# Mutating a helical minibinder against a VapC family toxin

An asparagine on one of the target's helices stood out at this site, within reach of both helices of the starting 66-residue minibinder. The target was a type II toxin-antitoxin system VapC family toxin from the TACK group.

Target sequence: MARCREIVLDSSVVVKWFSAEIKSDEALKLLDSYTEGSNALTVSEILFCEVGNALRYKPDYDAQKWKTALAQLYNLHMNVTHLNQDIILRAGEIAYDGKITFYDALPVAIAEHKKTVCITADEETQYKKLQPKGYPIELL

Starting binder sequence: GRERLRERLREIEEGNARFTRYMNSEIRRAEENGDEEEAEKLRGALERYQKFFARIIKKMRKKLAR

This is the structural model for those sequences.
Amino acid sequence: MARCREIVLDSSVVVKWFSAEIKSDEALKLLDSYTEGSNALTVSEILFCEVGNALRYKPDYDAQKWKTALAQLYNLHMNVTHLNQDIILRAGEIAYDGKITFYDALPVAIAEHKKTVCITADEETQYKKLQPKGYPIELL
Amino acid sequence: GRERLRERLREIEEGNARFTRYMNSEIRRAEENGDEEEAEKLRGALERYQKFFARIIKKMRKKLAR
């Protein structure tokens, strides 16, 4: 019996661990659940690129802070999902159906594949576009 | 369960050691170049990294000690 719930994270949640934003406290509670063994946290293999790009444009970030944040992220050893053809093609279908970017569809496609949910902090560009259509997405 | 958490803790501790060695080398290089502003930024970055994982390691060890 699984005592640990697997949860797929959108990069918008992960970024909040490294940038003080609205709902950073909620995002940190998810990190605590992972470190305590209550949840398994799963991400796309492109997560590191997404977080790296997001932090690049934060006004309080410089090169060294950026490198430190990415080093911290890698050293968390979260589950990283390889993006096979089935996941990629499904993400494309979701992106067209929801009129969202392909990148925003990827964590939702992974959640479908793993029969779990994607948690996102992107209410307008992701959650509201997909949740009414029945996709496995929850807002942080 | 406990075995997965134990392995994760080991991985985190090993990563801490690697990053600390890397950053100490970078700090020394900045000091040798006379770039005290860079050296101070690096020391702050290392401290933030270590604090981030000190909290996590403490929680993991507490869970494993049950």

All structures and outcomes here were predicted by modelling, and none was checked by experiment. Every mutation was made in the binder.

## 1. Lys63 to Val

Lys63, late in helix 2, only grazed the target's Glu36. Valine was predicted to be harmless, and the starting design remained the running best. Val63 rested against Glu36, but binder Phe19 lost contact with target Thr68.

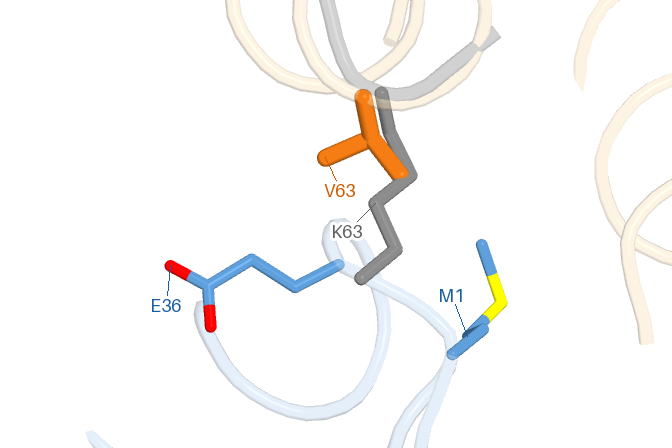
Lys63 to Val, with the old side chain in gray, the new one in orange and target Met1 and Glu36 in blue. Here and below, any dashes link polar atoms that lie close in one sampled model; the text goes by what most predictions agree on, which may be fewer bonds.

## 2. Leu42 to Thr, Phe53 to Tyr, Lys63 to Arg

Along helix 2, Leu42 touched target Gln64, Phe53 lay on target Gln72, Asn75 and Leu76, and Lys63 brushed target Glu36. The candidate ranked level with the running best and was set aside. Thr42 and Tyr53 kept the old packing, while Tyr53 and Arg63 added hydrogen bonds to the target backbone. These may have merely repaid the cost of displacing water.

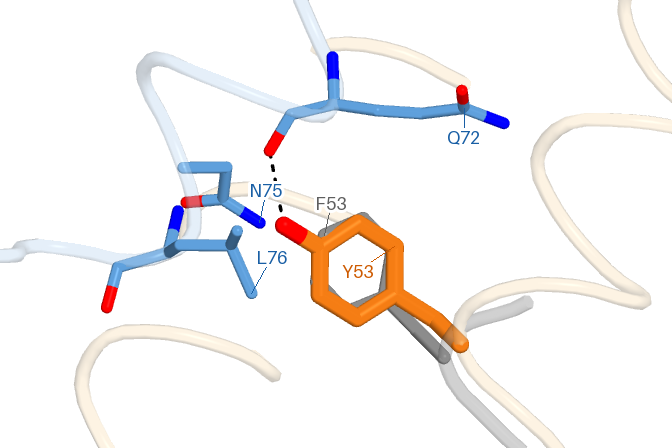
Phe53 to Tyr beside target Gln72, Asn75 and Leu76.

## 3. Phe53 to Arg

Arginine replaced the ring covering target Gln72, Asn75 and Leu76. This candidate scored far below the running best and could not be placed reliably on the target. A likely cause was burial of a positive charge against a neutral patch.

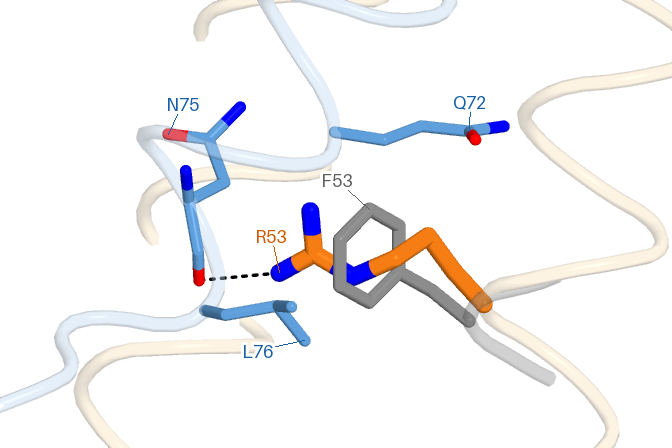
Phe53 to Arg with target Gln72, Asn75 and Leu76.

## 4. Ile12 to Ser, Arg55 to Phe

Ile12 in helix 1 had a backbone hydrogen bond with target Asn75, and Arg55 in helix 2 formed a salt bridge with target Asp32. The pair of mutations was computed to be strongly unfavorable. No dependable bound arrangement emerged. Phenylalanine could not have kept the salt bridge, and serine may have destabilized helix 1, but their effects were not separable.

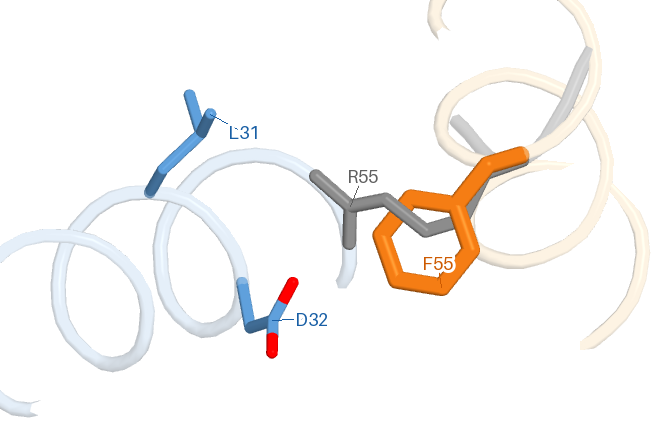
Arg55 to Phe, overlaid on the earlier design's pose, near target Leu31 and Asp32.

## 5. Glu11 to Lys

Glu11 in helix 1 leaned on the target's His77. With lysine there, the candidate ranked higher and became the running best. Lys11 kept the packing and added a backbone hydrogen bond with His77. The charge reversal may also have suited a site containing the acidic target residues Asp32 and Glu36, though no new salt bridge appeared.

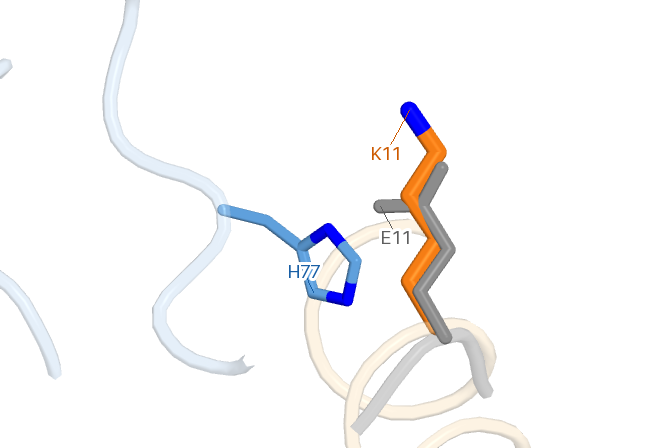
Glu11 to Lys next to target His77.

## 6. Arg48 to Met, Tyr49 to Trp

In mid-helix 2, Arg48 hardly reached target Gln72, while Tyr49 lay across target Thr68, Ala71 and Gln72 and hydrogen-bonded to Asn75. The candidate was predicted to bind more tightly, and both mutations were carried forward.

Met48 settled onto target Lys65, Thr68 and Ala69, with a backbone hydrogen bond to Gln72. Trp49 retained tyrosine's packing and lay against Asn75 instead of bonding to it. Broader nonpolar coverage, and one less positive charge near Lys65, plausibly outweighed the loss of binder Lys11's hydrogen bond and some packing by binder Phe19 and Phe53. Neither mutation could be credited alone.

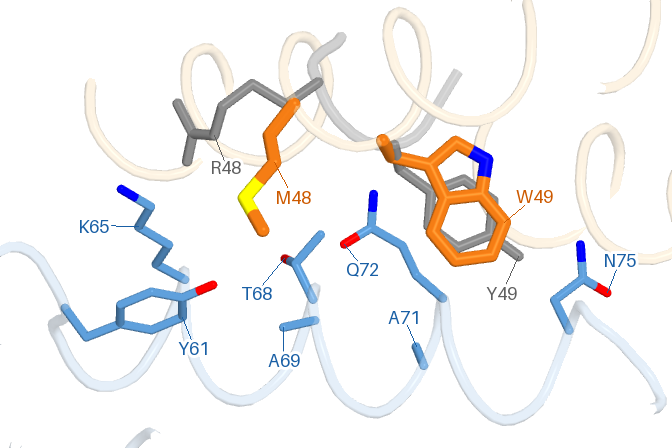
Tyr49 to Trp and Arg48 to Met among target Lys65, Thr68, Ala69, Ala71, Gln72 and Asn75.

## 7. Phe19 to Tyr, Met23 to Leu, Lys41 to Gln

In helix 1, Phe19 now only skimmed target Thr68 and Ala71, and Met23 grazed target Gln64. Lys41 in helix 2 scarcely met target Asp62 and Gln64. Together the mutations were predicted to be helpful, and all three entered the running best.

Tyr19 and Gln41 packed against the residues their predecessors had skimmed, whereas Leu23 had no lasting target contact. Binder Tyr22 hydrogen-bonded to target Lys67, and binder Met48 gained packing on target Tyr61 and Gln72. This end of the interface seemed better seated, though the responsible mutation was unclear.

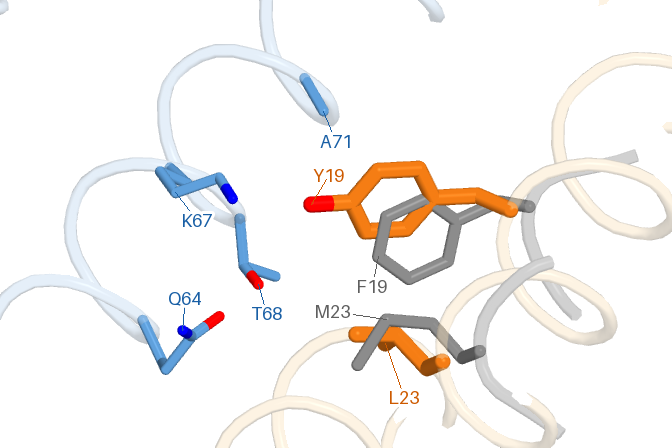
Phe19 to Tyr and Met23 to Leu with target Gln64, Lys67, Thr68 and Ala71.

## 8. Lys11 to Glu, Phe52 to Tyr, Lys63 to Ala

Lys11 touched target His77, and Lys63 brushed target Glu36. Phe52 in helix 2 occupied a largely hydrophobic patch of target Phe18, Leu31, Gln72 and Leu76. The candidate ranked lower and was dropped. Glu11 still touched His77 and Ala63 met Glu36, but Tyr52 lost Leu31 and Leu76. Its hydroxyl may have suited that patch poorly, although undoing the earlier gain at position 11 could also have explained the result.

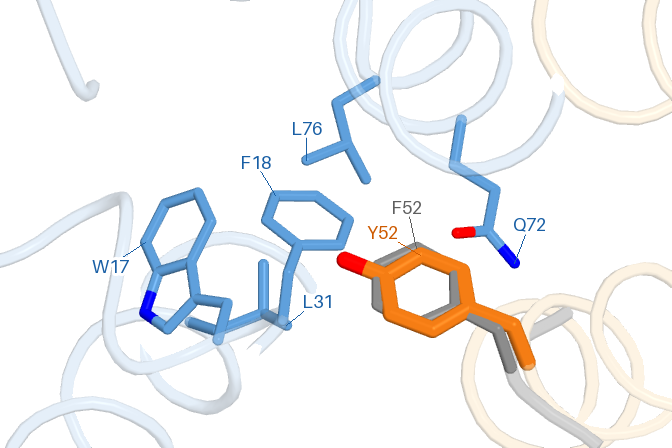
Phe52 to Tyr among target Trp17, Phe18, Leu31, Gln72 and Leu76.

## 9. Phe52 to Met, Phe53 to Gln, Lys59 to Arg

Phe52 sat in that same patch, Phe53 touched target Gln72 and Asn75, and Lys59, further along helix 2, was salt-bridged to target Asp32. The combination was computed to be neutral and was not kept. Met52 contacted target Trp17, Leu31 and Gln72, Gln53 made only faint contact, and Arg59 bridged target Asp32 and Glu36. Flexible, nonpolar methionine apparently served in this setting, unless gains elsewhere masked a loss.

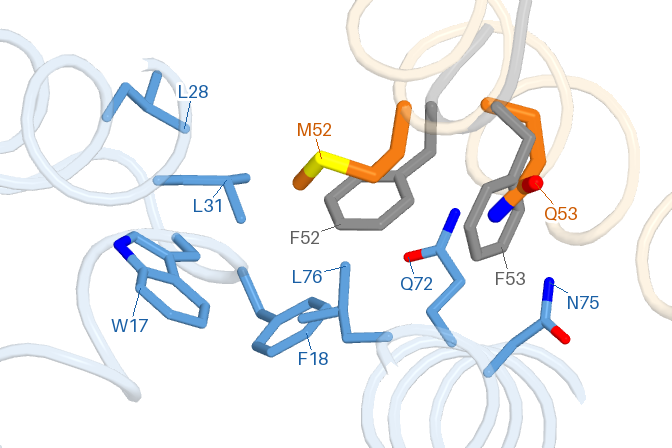
Phe52 to Met and Phe53 to Gln with target Trp17, Phe18, Leu31, Gln72, Asn75 and Leu76.

## 10. Leu42 to Ala, Lys58 to Thr

Leu42 rested on target Gln64, while Lys58, also in helix 2, had no regular target partner. The changes were predicted to be harmless, and the running best stood. Ala42 scarcely reached Gln64, and Thr58 stayed off the target. Binder Gln41 lost Gln64 as binder Leu23 picked it up, perhaps compensating.

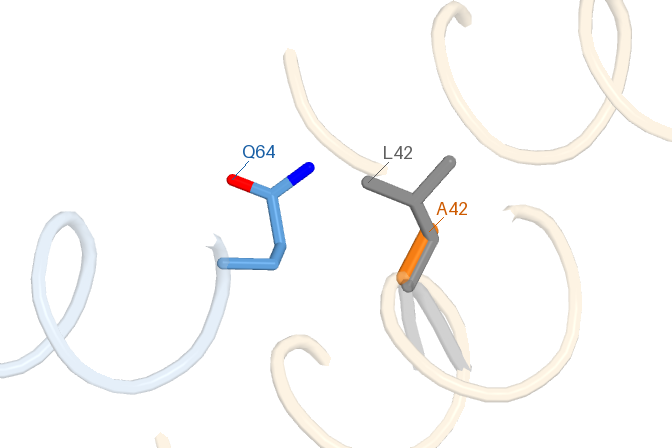
Leu42 to Ala beside target Gln64.

## 11. Gly1 to Ser, Lys59 to Arg

Gly1, in the N-terminal loop, grazed target Met1, and Lys59 paired with target Asp32. This candidate scored alongside the running best without replacing it. Ser1 found no stable partner. Arg59 again added a salt bridge to target Glu36, possibly too exposed to water to contribute much.

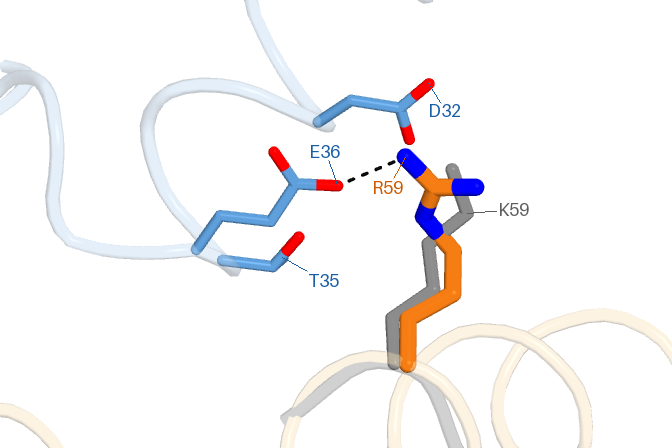
Lys59 to Arg with target Asp32, Thr35 and Glu36.

## 12. Leu42 to Ala, Lys59 to Arg

Leu42 contacted target Gln64, and Lys59 held target Asp32. Mutating both left the ranking essentially unchanged, and neither was retained. Ala42 largely withdrew from Gln64, while Arg59 spanned target Asp32 and Glu36. Given the earlier candidates, two tolerated changes seemed likelier than a gain cancelling a loss.

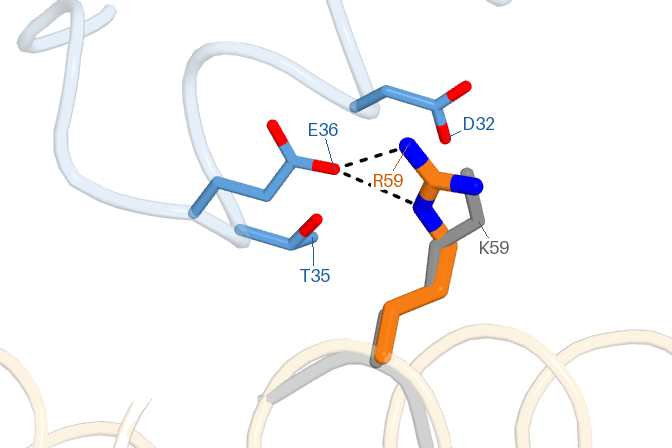
Lys59 to Arg near target Asp32, Thr35 and Glu36.

## 13. Gly1 to Ser, Phe53 to Gln

Gly1 lightly touched target Met1, and Phe53 lay against target Gln72 and Asn75. Predicted binding was about the same, so the running best stayed. Ser1 had no persistent contact, but this time Gln53 hydrogen-bonded to Gln72 and Asn75. A neutral amide could apparently substitute for ring packing against these polar residues.

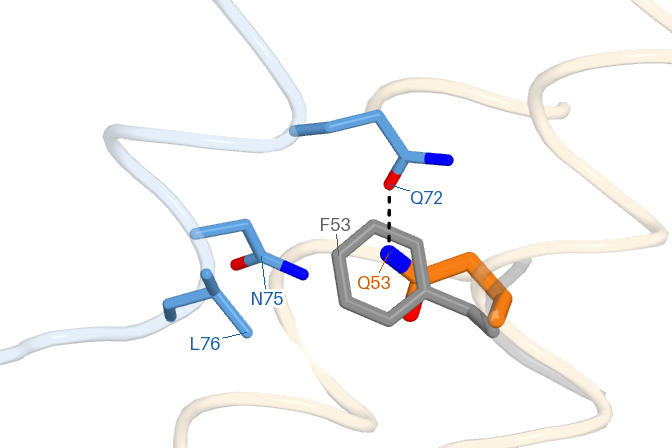
Phe53 to Gln beside target Gln72, Asn75 and Leu76.

## 14. Trp49 to Gln, Lys63 to Arg

Trp49 covered target Thr68, Ala71, Gln72 and Asn75, while Lys63 skimmed target Glu36. The candidate was predicted to bind more weakly and was discarded. Gln49 touched Thr68 and hydrogen-bonded to Gln72 but gave up Ala71 and Asn75. Arg63 remained marginal, and had been tolerated in candidate 2, so losing the broad indole ring was the likelier cause.

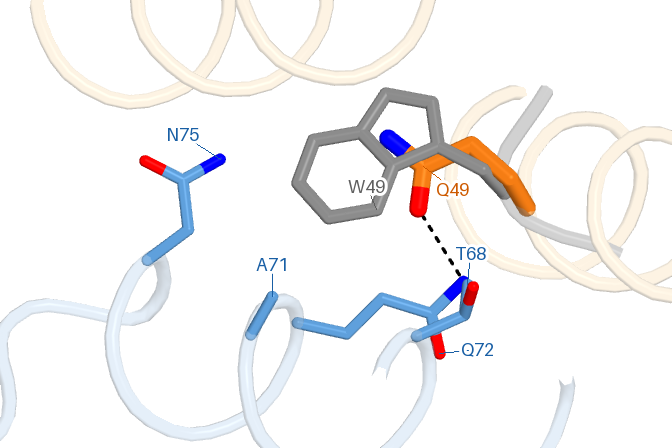
Trp49 to Gln with target Thr68, Ala71, Gln72 and Asn75.

## 15. Gly1 to Tyr

The terminal glycine had only slight contact with target Met1. Tyrosine there was computed to be unfavorable and was not adopted. Tyr1 lay against target Arg3 with no losses elsewhere, so the contacts did not explain the decline.

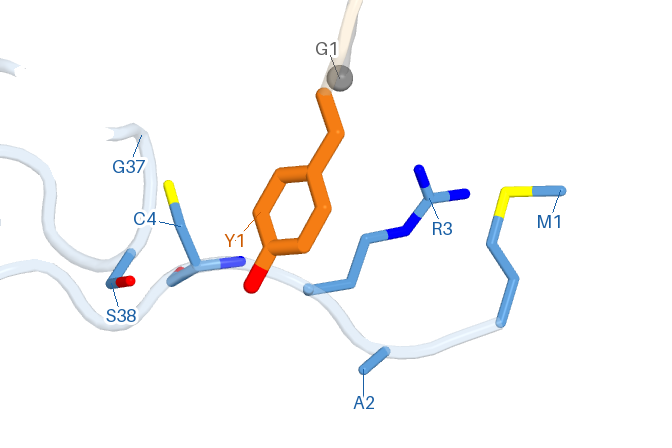
Gly1 to Tyr near target Met1, Ala2, Arg3 and Cys4.

## 16. Tyr19 to Val, Phe52 to Met

Tyr19 rested on target Thr68 and Ala71, and Phe52 on target Phe18, Leu31, Gln72 and Leu76. The double mutant scored below the running best, which was kept. Val19 fell out of steady contact, Met52 touched target Trp17, Leu31 and Gln72, and binder Met48 and Phe53 lost Gln72. Since candidate 9 had tolerated Met52, suspicion fell on the short, branched valine, though it was never tested alone.

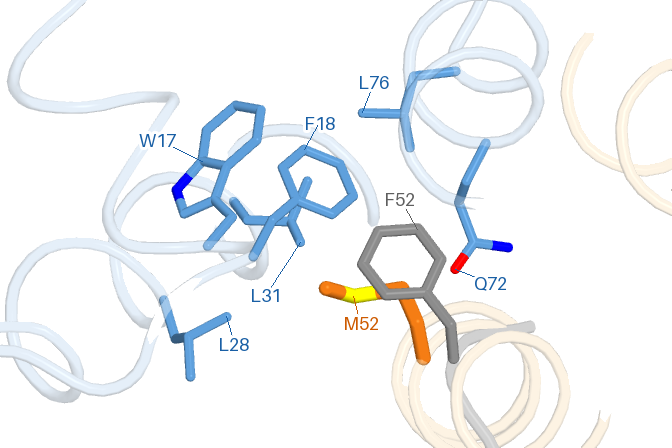
Phe52 to Met among target Trp17, Phe18, Leu28, Leu31, Gln72 and Leu76.

## 17. Arg8 to Met, Lys59 to Gly

Arg8 in helix 1 lay against target Tyr34 and hydrogen-bonded to it, including its backbone. Lys59 was salt-bridged to target Asp32. Replacing both gave a candidate that ranked lower and went no further. Met8 kept only the packing, and Gly59 lost Asp32. The missing polar interactions, and glycine's tendency to loosen helices, could each have contributed.

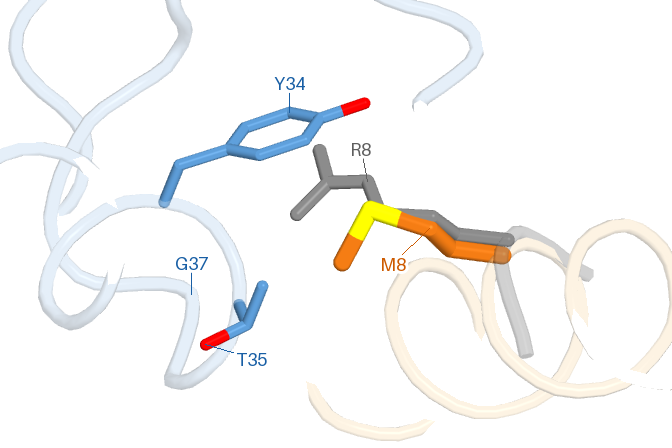
Arg8 to Met beside target Tyr34, Thr35 and Gly37.

## 18. Ile12 to Val, Lys59 to Arg

Ile12 made its backbone hydrogen bond with target Asn75, and Lys59 paired with target Asp32. These mutations were predicted to be harmless but were not carried forward. Val12 preserved the bond, probably because it resembled isoleucine in shape, and Arg59 once more bridged target Asp32 and Glu36.

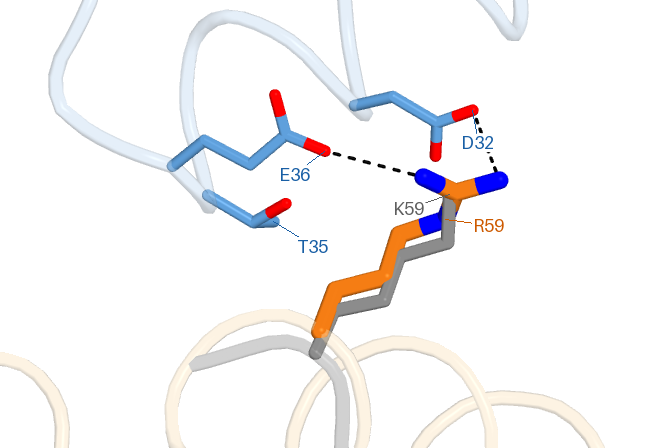
Lys59 to Arg alongside target Asp32, Thr35 and Glu36.

## 19. Ile12 to His, Leu42 to His

Histidines replaced Ile12, at target Asn75, and Leu42, at target Gln64. The candidate ranked far lower and was rejected. His42 kept its packing and hydrogen-bonded to Gln64. His12, however, lost the backbone bond and only grazed target Asn75 and Leu76. Binder Leu5 also left target Glu36, and binder Arg8 lost a hydrogen bond to target Tyr34. This suggested, without proving, that His12 had unseated helix 1.

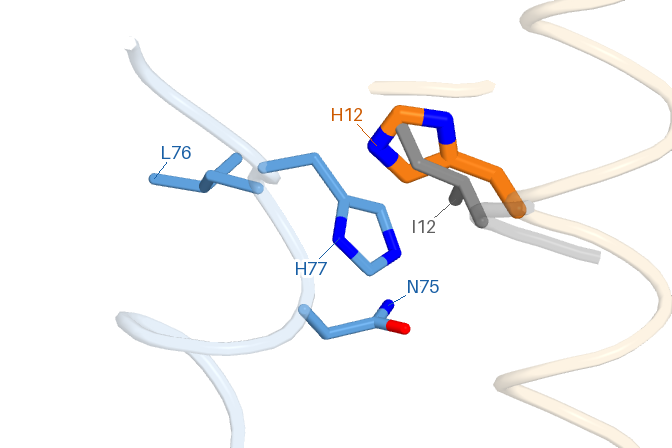
Ile12 to His near target Asn75, Leu76 and His77.

## The final design and what the target wants

Candidate 7 was the overall best, ranking far higher than the start with a confidently predicted interface. It carried Glu11 to Lys, Phe19 to Tyr, Met23 to Leu, Lys41 to Gln, Arg48 to Met and Tyr49 to Trp.

Final binder sequence: GRERLRERLRKIEEGNARYTRYLNSEIRRAEENGDEEEAEQLRGALEMWQKFFARIIKKMRKKLAR

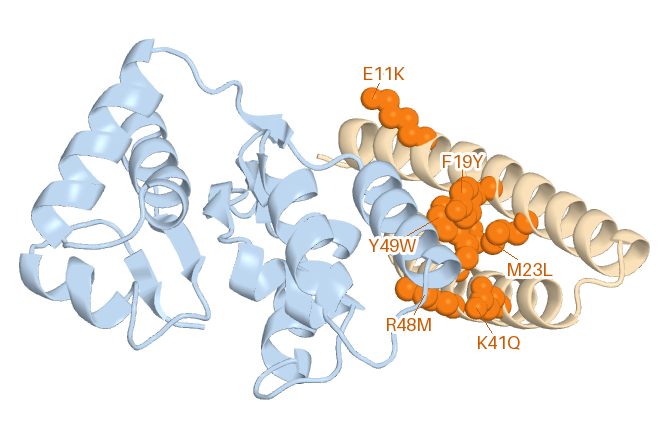
The whole final complex, with the target pale blue, the binder pale orange and side chains that differ from the start as orange spheres.

The predictions favored broad packing along the target helix from Gln64 to Leu76, supplied by binder Met48 and the aromatic Trp49 and Tyr19, with a nonpolar residue at binder position 52 facing target Leu31. Around this core, they favored lysine over glutamate at binder position 11, and designs that kept isoleucine or valine at 12, Arg8 against target Tyr34, and positive side chains at 55 and 59 against target Asp32. Much of this evidence came from combined mutations.

Binder positions 42, 58 and 63 tolerated change, and 53 accepted phenylalanine, tyrosine or glutamine. Extra polar contacts at the edge brought no clear predicted gain. The predictions argued against arginine at 53 and tyrosine at 1 and, less directly, against serine or histidine at 12, giving up the rings at 19 and 49, or removing the polar links to target Tyr34 and Asp32.